Reading side-chain changes in a minibinder for ribosomal protein eL30

The starting design is a 68-residue minibinder built on two helices, and the modelling finds no reliable way for it to sit on its target, the eukaryotic large ribosomal subunit protein eL30. All the structures and binding outcomes here come from computation, and none has been measured.

Target sequence: KVAKKSLESINSRLQLVMKSGKYVLGYKQTLKMIRQGKAKLVILANNCPALRKSEIEYYAMLAKTGVHHYSGNNIELGTACGKYYRVCTLAIIDPGKYYPGESLYSLMWDA

Starting binder sequence: SEEEELRREIAHVKQLIIFATRLVNLVKEEVKRDGDPDEVRRLINYIIGLLRAIARSIRRLKRLLAQQ

Predicted starting complex, target first:
Amino acid sequence: KVAKKSLESINSRLQLVMKSGKYVLGYKQTLKMIRQGKAKLVILANNCPALRKSEIEYYAMLAKTGVHHYSGNNIELGTACGKYYRVCTLAIIDPGKYYPGESLYSLMWDA
Amino acid sequence: SEEEELRREIAHVKQLIIFATRLVNLVKEEVKRDGDPDEVRRLINYIIGLLRAIARSIRRLKRLLAQQ
């Protein structure tokens, strides 16, 4: 129930971010943005390899960047981003105009 | 306010501790399945980094308390 609600909420928010915000997709670019302090929220697919997930979480924790553990797999996350390919990790840099004032903190670390 | 900074720093320390605990469990699982020693070493280094971050946060907490 909670996982289903979170998926529906994040998918809607992702669509708005893809529409007007700034983001990066993929492990290398996501890690780069976290380490540069530009990432506001990081999203990880549920089938991201555990060691890769831990590395991203580590740097996000140090940068105080929020991490959302997406309940769907990399196919579902890619589709939510409007892509024809799998997305295992992504970082939101600017949530855009359709998501003004909305806190992403409700998605951080919240199970 | 300084009260809000204190509460935020306490919450951050709690999150660091929770994550460090998760990494310890991941180390246990990797060792259990006889995984790559280099990956285990990397996880341990992450844990060490989190402990250092906790120490920094504790020093900040001491500073904030001294200002009251």

Replacements are always in the binder. Each variant is made from, and compared with, the working design, meaning the best one so far.

1. Y46F removes the hydroxyl from a tyrosine in helix 2, which has no assignable contacts while the binder's placement is uncertain. The variant is predicted to associate with the target less readily than the working design and is dropped. Its placement is uncertain too, so contacts cannot tell us why the hydroxyl might matter.

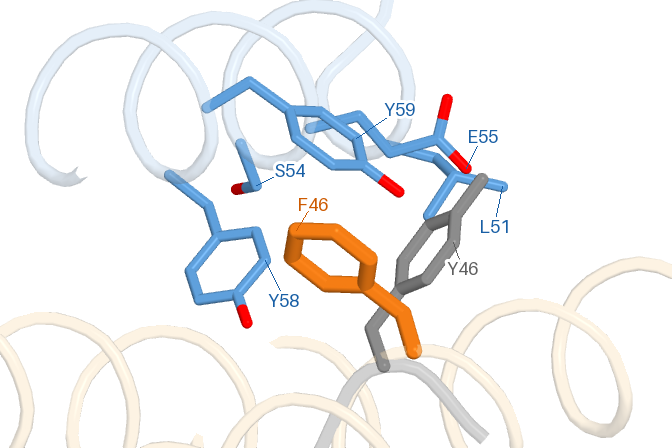
Y46F beside target L51, S54, E55, Y58 and Y59, with the old binder overlaid on the new pose, the old side chain gray, the new one orange and target residues blue. In every panel, a dashed line is a polar contact in that particular model; the description keeps to bonds found in a majority of the models.

2. L23S swaps a helix 1 leucine, with no known partner, for a small polar residue. The change is predicted to hurt binding and is not kept. No dependable pose emerges. Serine offers less nonpolar surface and favors helices less than leucine, and either could contribute.

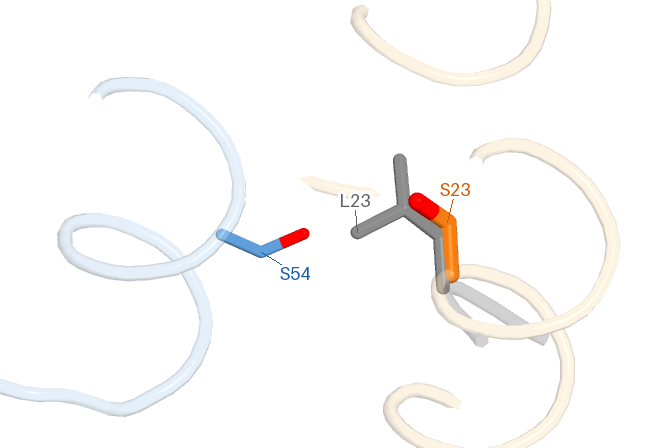
L23S near target S54, with the old binder overlaid on the new pose.

3. Q15S shortens a polar side chain in helix 1 that has no established contact. Once it is made, the binder is expected to grip the target about as tightly as before, so the starting sequence remains the working design. S15 grazes the target's M61, apparently too lightly to matter.

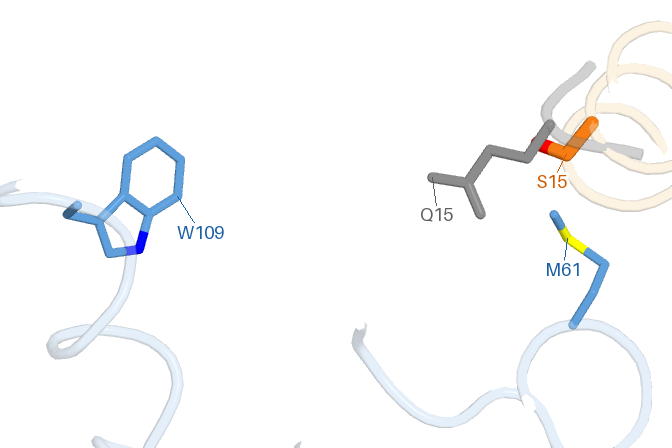
Q15S with target M61 and W109.

4. E39L puts a hydrophobic residue in place of a helix 2 glutamate whose partners are unresolved. The modelled grip on the target loosens, and E39 stays. The variant has no clear docking position, which leaves the loss unexplained, but extra hydrophobic surface is evidently no automatic gain.

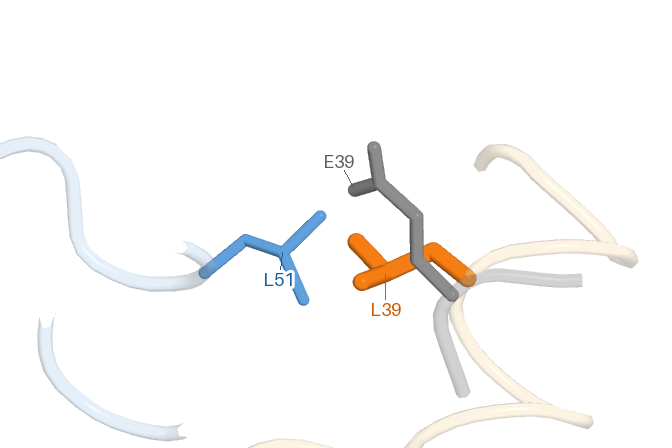
E39L with target L51.

5. E9L makes the same exchange early in helix 1, again with no known contact to start from. This variant is predicted to associate less readily and is set aside. Its pose is also unsettled. The negative charge may be useful here, though no structure yet supports that.

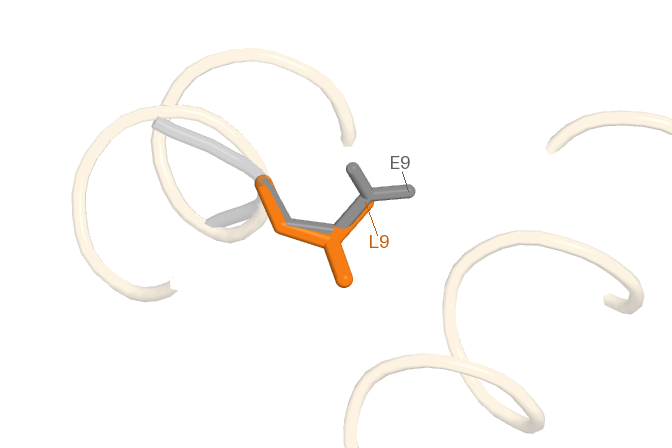
E9L with the old binder overlaid on the new pose and no target residue near enough to draw.

6. G49V adds a branched side chain to helix 2 at a glycine with no defined contacts. The change hurts predicted binding, so the glycine is retained. There is still no trustworthy pose. Valine could crowd a spot that needs to stay small, but that is a guess.

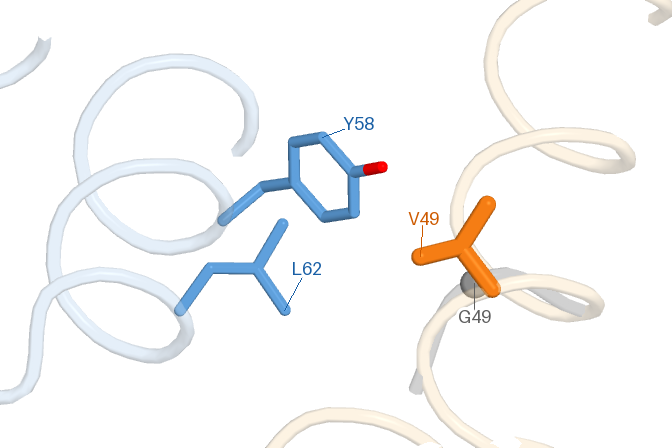
G49V with target Y58 and L62.

7. F19E trades a helix 1 aromatic ring, so far without an identifiable partner, for a carboxylate. With this replacement, the binder is expected to hold the target more loosely, and it is discarded. The placement remains ambiguous. Plausibly the position needs a nonpolar side chain, since charges are costly to bury.

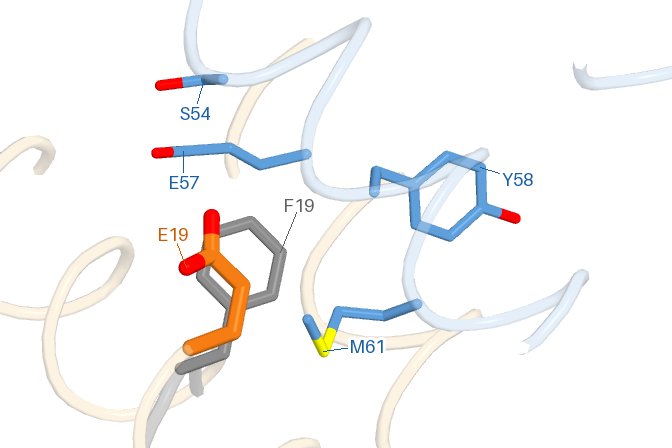
F19E with target S54, E57, Y58 and M61.

8. L43P introduces proline into helix 2 at a leucine whose contacts are undetermined. The computed grip loosens, and the working design is unchanged. No reliable pose appears. Proline lacks the backbone NH that a helix uses for hydrogen bonding, so distortion may compound the loss of leucine's bulk.

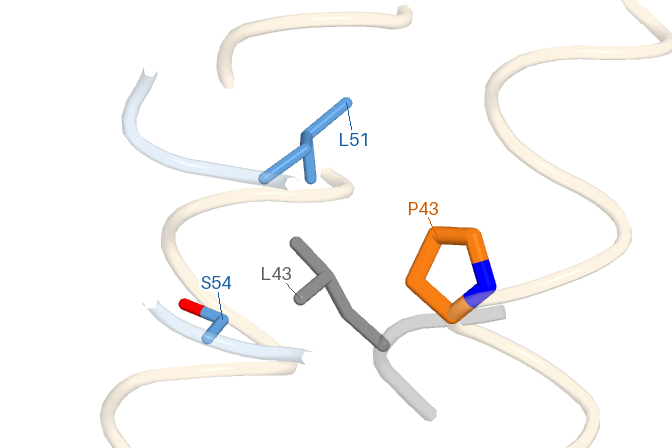
L43P with target L51 and S54.

9. Q15K gives the helix 1 glutamine position, still without an assigned contact, a longer and positively charged side chain. The variant is predicted to associate more readily and becomes the working design. It has a definable pose, with K15 brushing the target's M61. Serine brushed that residue too without benefit, so the contact alone is no explanation. Lysine's reach or charge may make the difference.

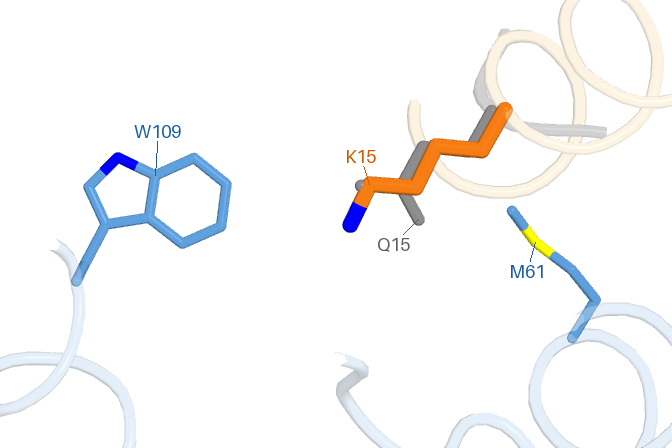
Q15K with target M61 and W109.

10. E9H replaces the helix 1 glutamate that, in the new working design, forms a salt bridge with K64 in a target loop. The change is predicted to hurt binding badly and is rejected. The pose becomes uncertain again. Histidine, like the earlier leucine, has no negative charge to offer that lysine, which suggests the pairing helps locate the binder at this stage.

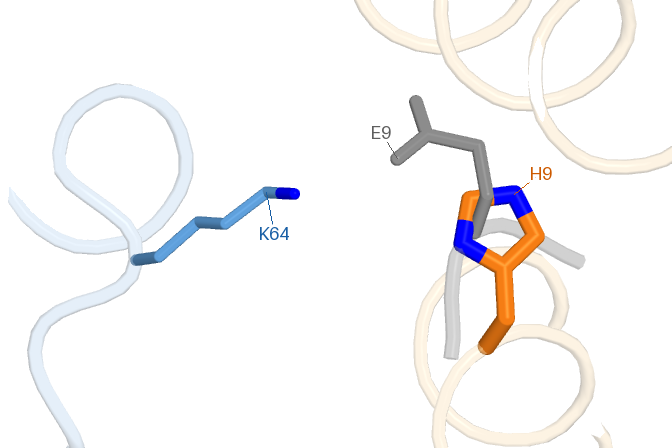
E9H with target K64.

11. E9K/Y46S/R56K alters both helices. E9 pairs with the target's K64, while in helix 2 Y46 rests against target E55 and Y58, and R56 just reaches target L62. Once these replacements are made, the binder is expected to grip far more loosely, and none is kept. The defined pose is lost. Charge reversal beside K64 and removal of the tyrosine ring are both plausible causes, but the three effects cannot be separated.

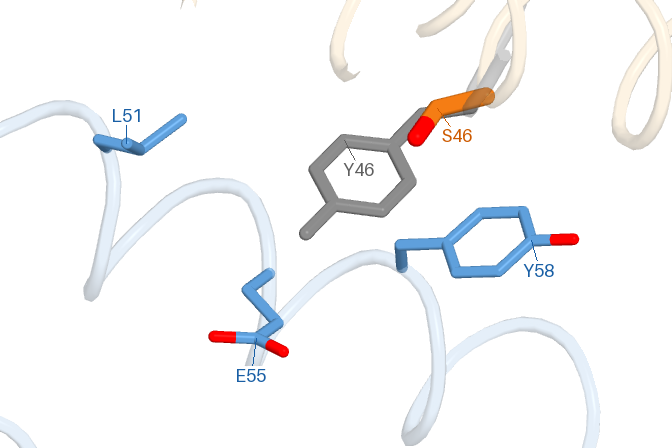
Y46S with target L51, E55 and Y58, the variant overlaid on the earlier design's pose.

12. H12Y enlarges a helix 1 ring that lies against the target's K64. The predicted grip tightens greatly, and this variant takes over as the working design. Y12 keeps the K64 contact and adds a hydrogen bond to the backbone of target M61. Tyrosine probably suits the spot because its ring can lie along the lysine's carbon chain while its hydroxyl reaches farther than histidine can.

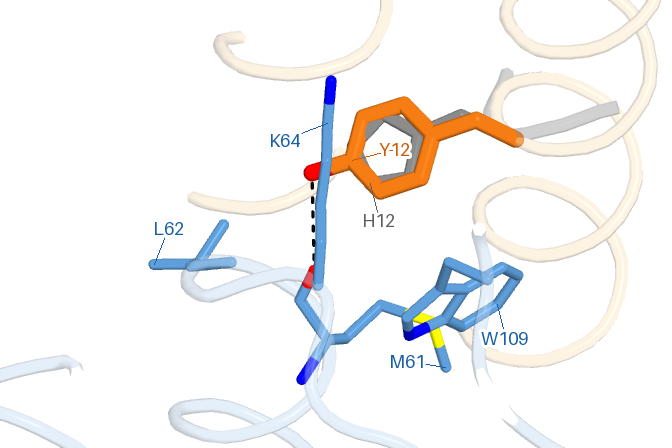
H12Y with target M61, L62, K64 and W109.

13. L23T places a smaller, polar residue in helix 1 where leucine makes only a glancing contact with the target's S54. The variant is predicted to associate far less readily, so L23 stays. T23 has no lasting contact, and although Y12 now packs against target M61, that does not compensate. Together with L23S, this suggests that leucine's reach, nonpolar character or helix preference matters more than its light contact implies.

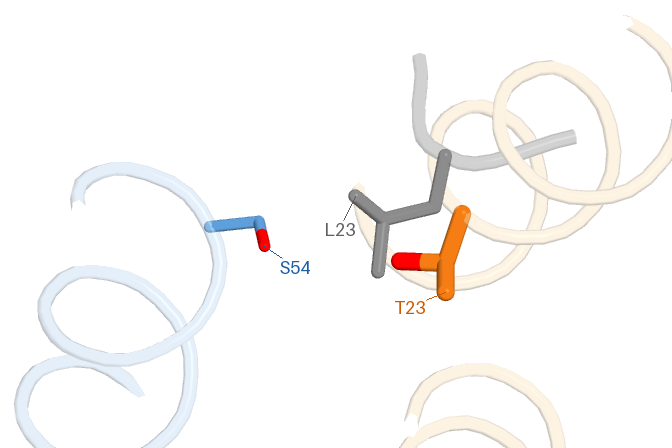
L23T with target S54.

14. T21I makes a helix 1 position more hydrophobic where threonine has no persistent target contact. The change is neutral for predicted binding and is not carried forward. I21 also stays clear of the target, which is probably why it makes so little difference.

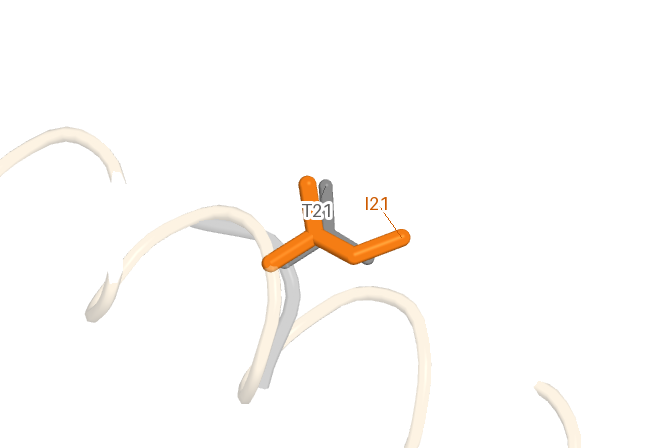
T21I, with no target residue close enough to show.

15. Y12R substitutes arginine for the helix 1 tyrosine that hydrogen-bonds to the target's M61 backbone and leans on K64. With it, the binder is expected to grip much more loosely, so Y12 is retained. The variant has no dependable pose. Arginine can donate hydrogen bonds, but it likely fails here because it brings flexibility and positive charge next to K64, where histidine and tyrosine each offered a ring.

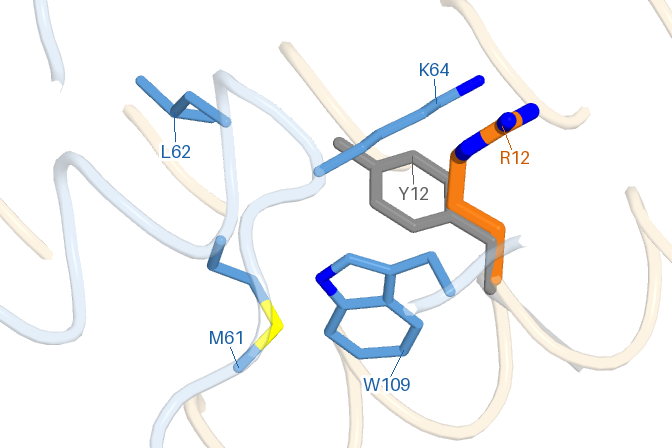
Y12R with target M61, L62, K64 and W109, the variant overlaid on the earlier design's pose.

16. R8H/R42Q/L43A changes R8 in helix 1, which has no regular target contact, and two helix 2 neighbors: R42 skims the target's L51, and L43 packs against it. The computed grip loosens sharply, and the set is dropped. No clear pose remains. Losing the leucine-to-leucine contact is a reasonable suspect, consistent with L43P, but this variant does not isolate it.

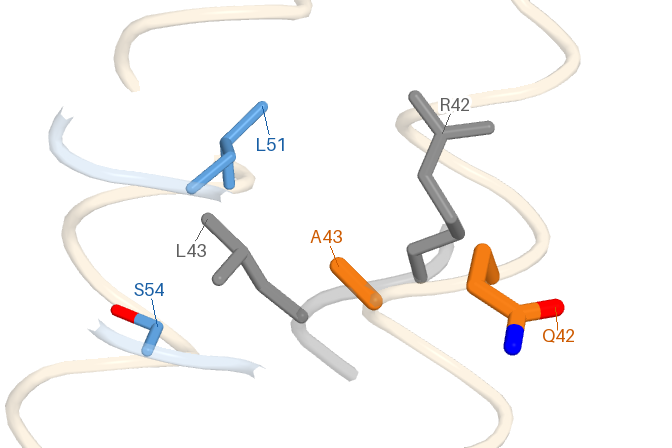
R42Q and L43A with target L51 and S54.

17. I18D/F19L/R42A combines two helix 1 replacements with one in helix 2. I18 has no stable contact, F19 lies against target E57, Y58 and M61, and R42 skims target L51. The variant is predicted to associate more readily and becomes the working design. L19 keeps E57 and M61 but gives up Y58, while D18 and A42 make no steady contact. Elsewhere, Y12 and K15 now pack against target M61 and L23 against target S54, and E9 loses its salt bridge to target K64. Leucine, nonpolar unlike the earlier glutamate and smaller than phenylalanine, may let helix 1 settle closer, though no single replacement can be credited.

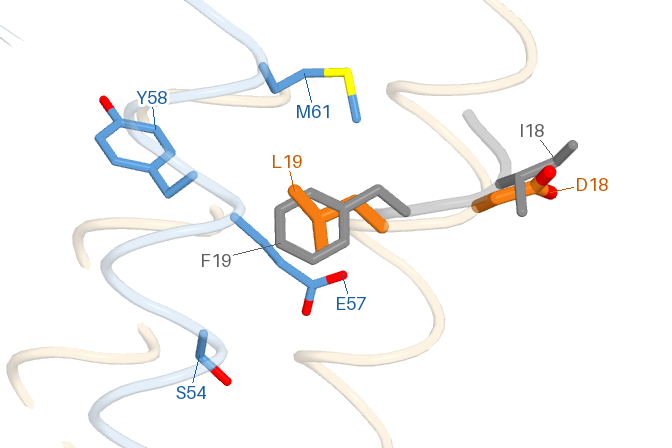
F19L and I18D with target S54, E57, Y58 and M61.

The best design overall is this last variant, carrying H12Y/Q15K/I18D/F19L/R42A. It is predicted to bind far better than the start, and its modelled interface is a confident one.

Final binder sequence: SEEEELRREIAYVKKLIDLATRLVNLVKEEVKRDGDPDEVRALINYIIGLLRAIARSIRRLKRLLAQQ

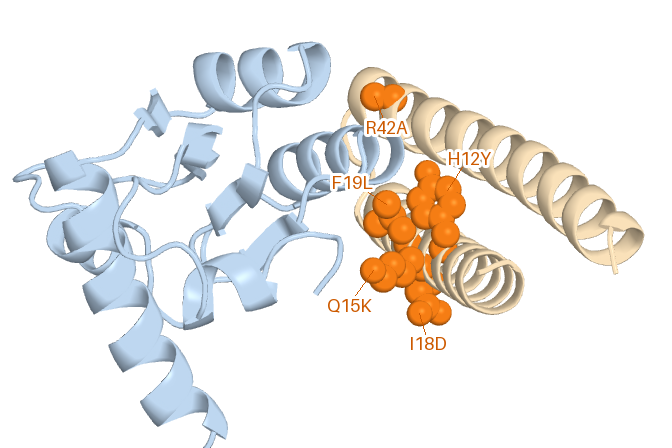
The whole final complex, with the target pale blue, the binder pale orange and side chains that differ from the start as orange spheres.

What the predictions favor is mostly nonpolar packing along the target's helical stretch from A50 to L62, with a few well-placed polar interactions. Target M61 is the hub, met by binder Y12, K15, L16 and L19. Position 12 does best with tyrosine, which hydrogen-bonds to that backbone and also packs against the target's loop residues K64 and W109. Position 15 favors lysine, whose long chain lies against M61 and W109, and position 19 suits a hydrophobic residue. Farther along helix 1, R22 forms a salt bridge with target E57, L23 covers target S54, and L26 meets target A50.

On helix 2, binder E39 and L43 pack against target L51, Y46 against target E55 and Y58, and L50 against target Y58. The predictions favor keeping E39, L43 and Y46, including the tyrosine hydroxyl. Binder L16, R22, L26 and L50 were never varied, so their value rests on the model's contacts alone.

The modelled outcomes argue against arginine at binder position 12, glutamate at 19, small polar residues at 23, proline at 43 and valine at 49. Every variant that replaced E9 also fared worse, although its salt bridge is absent from the final model, so that particular pairing appears dispensable once the rest of the interface fits.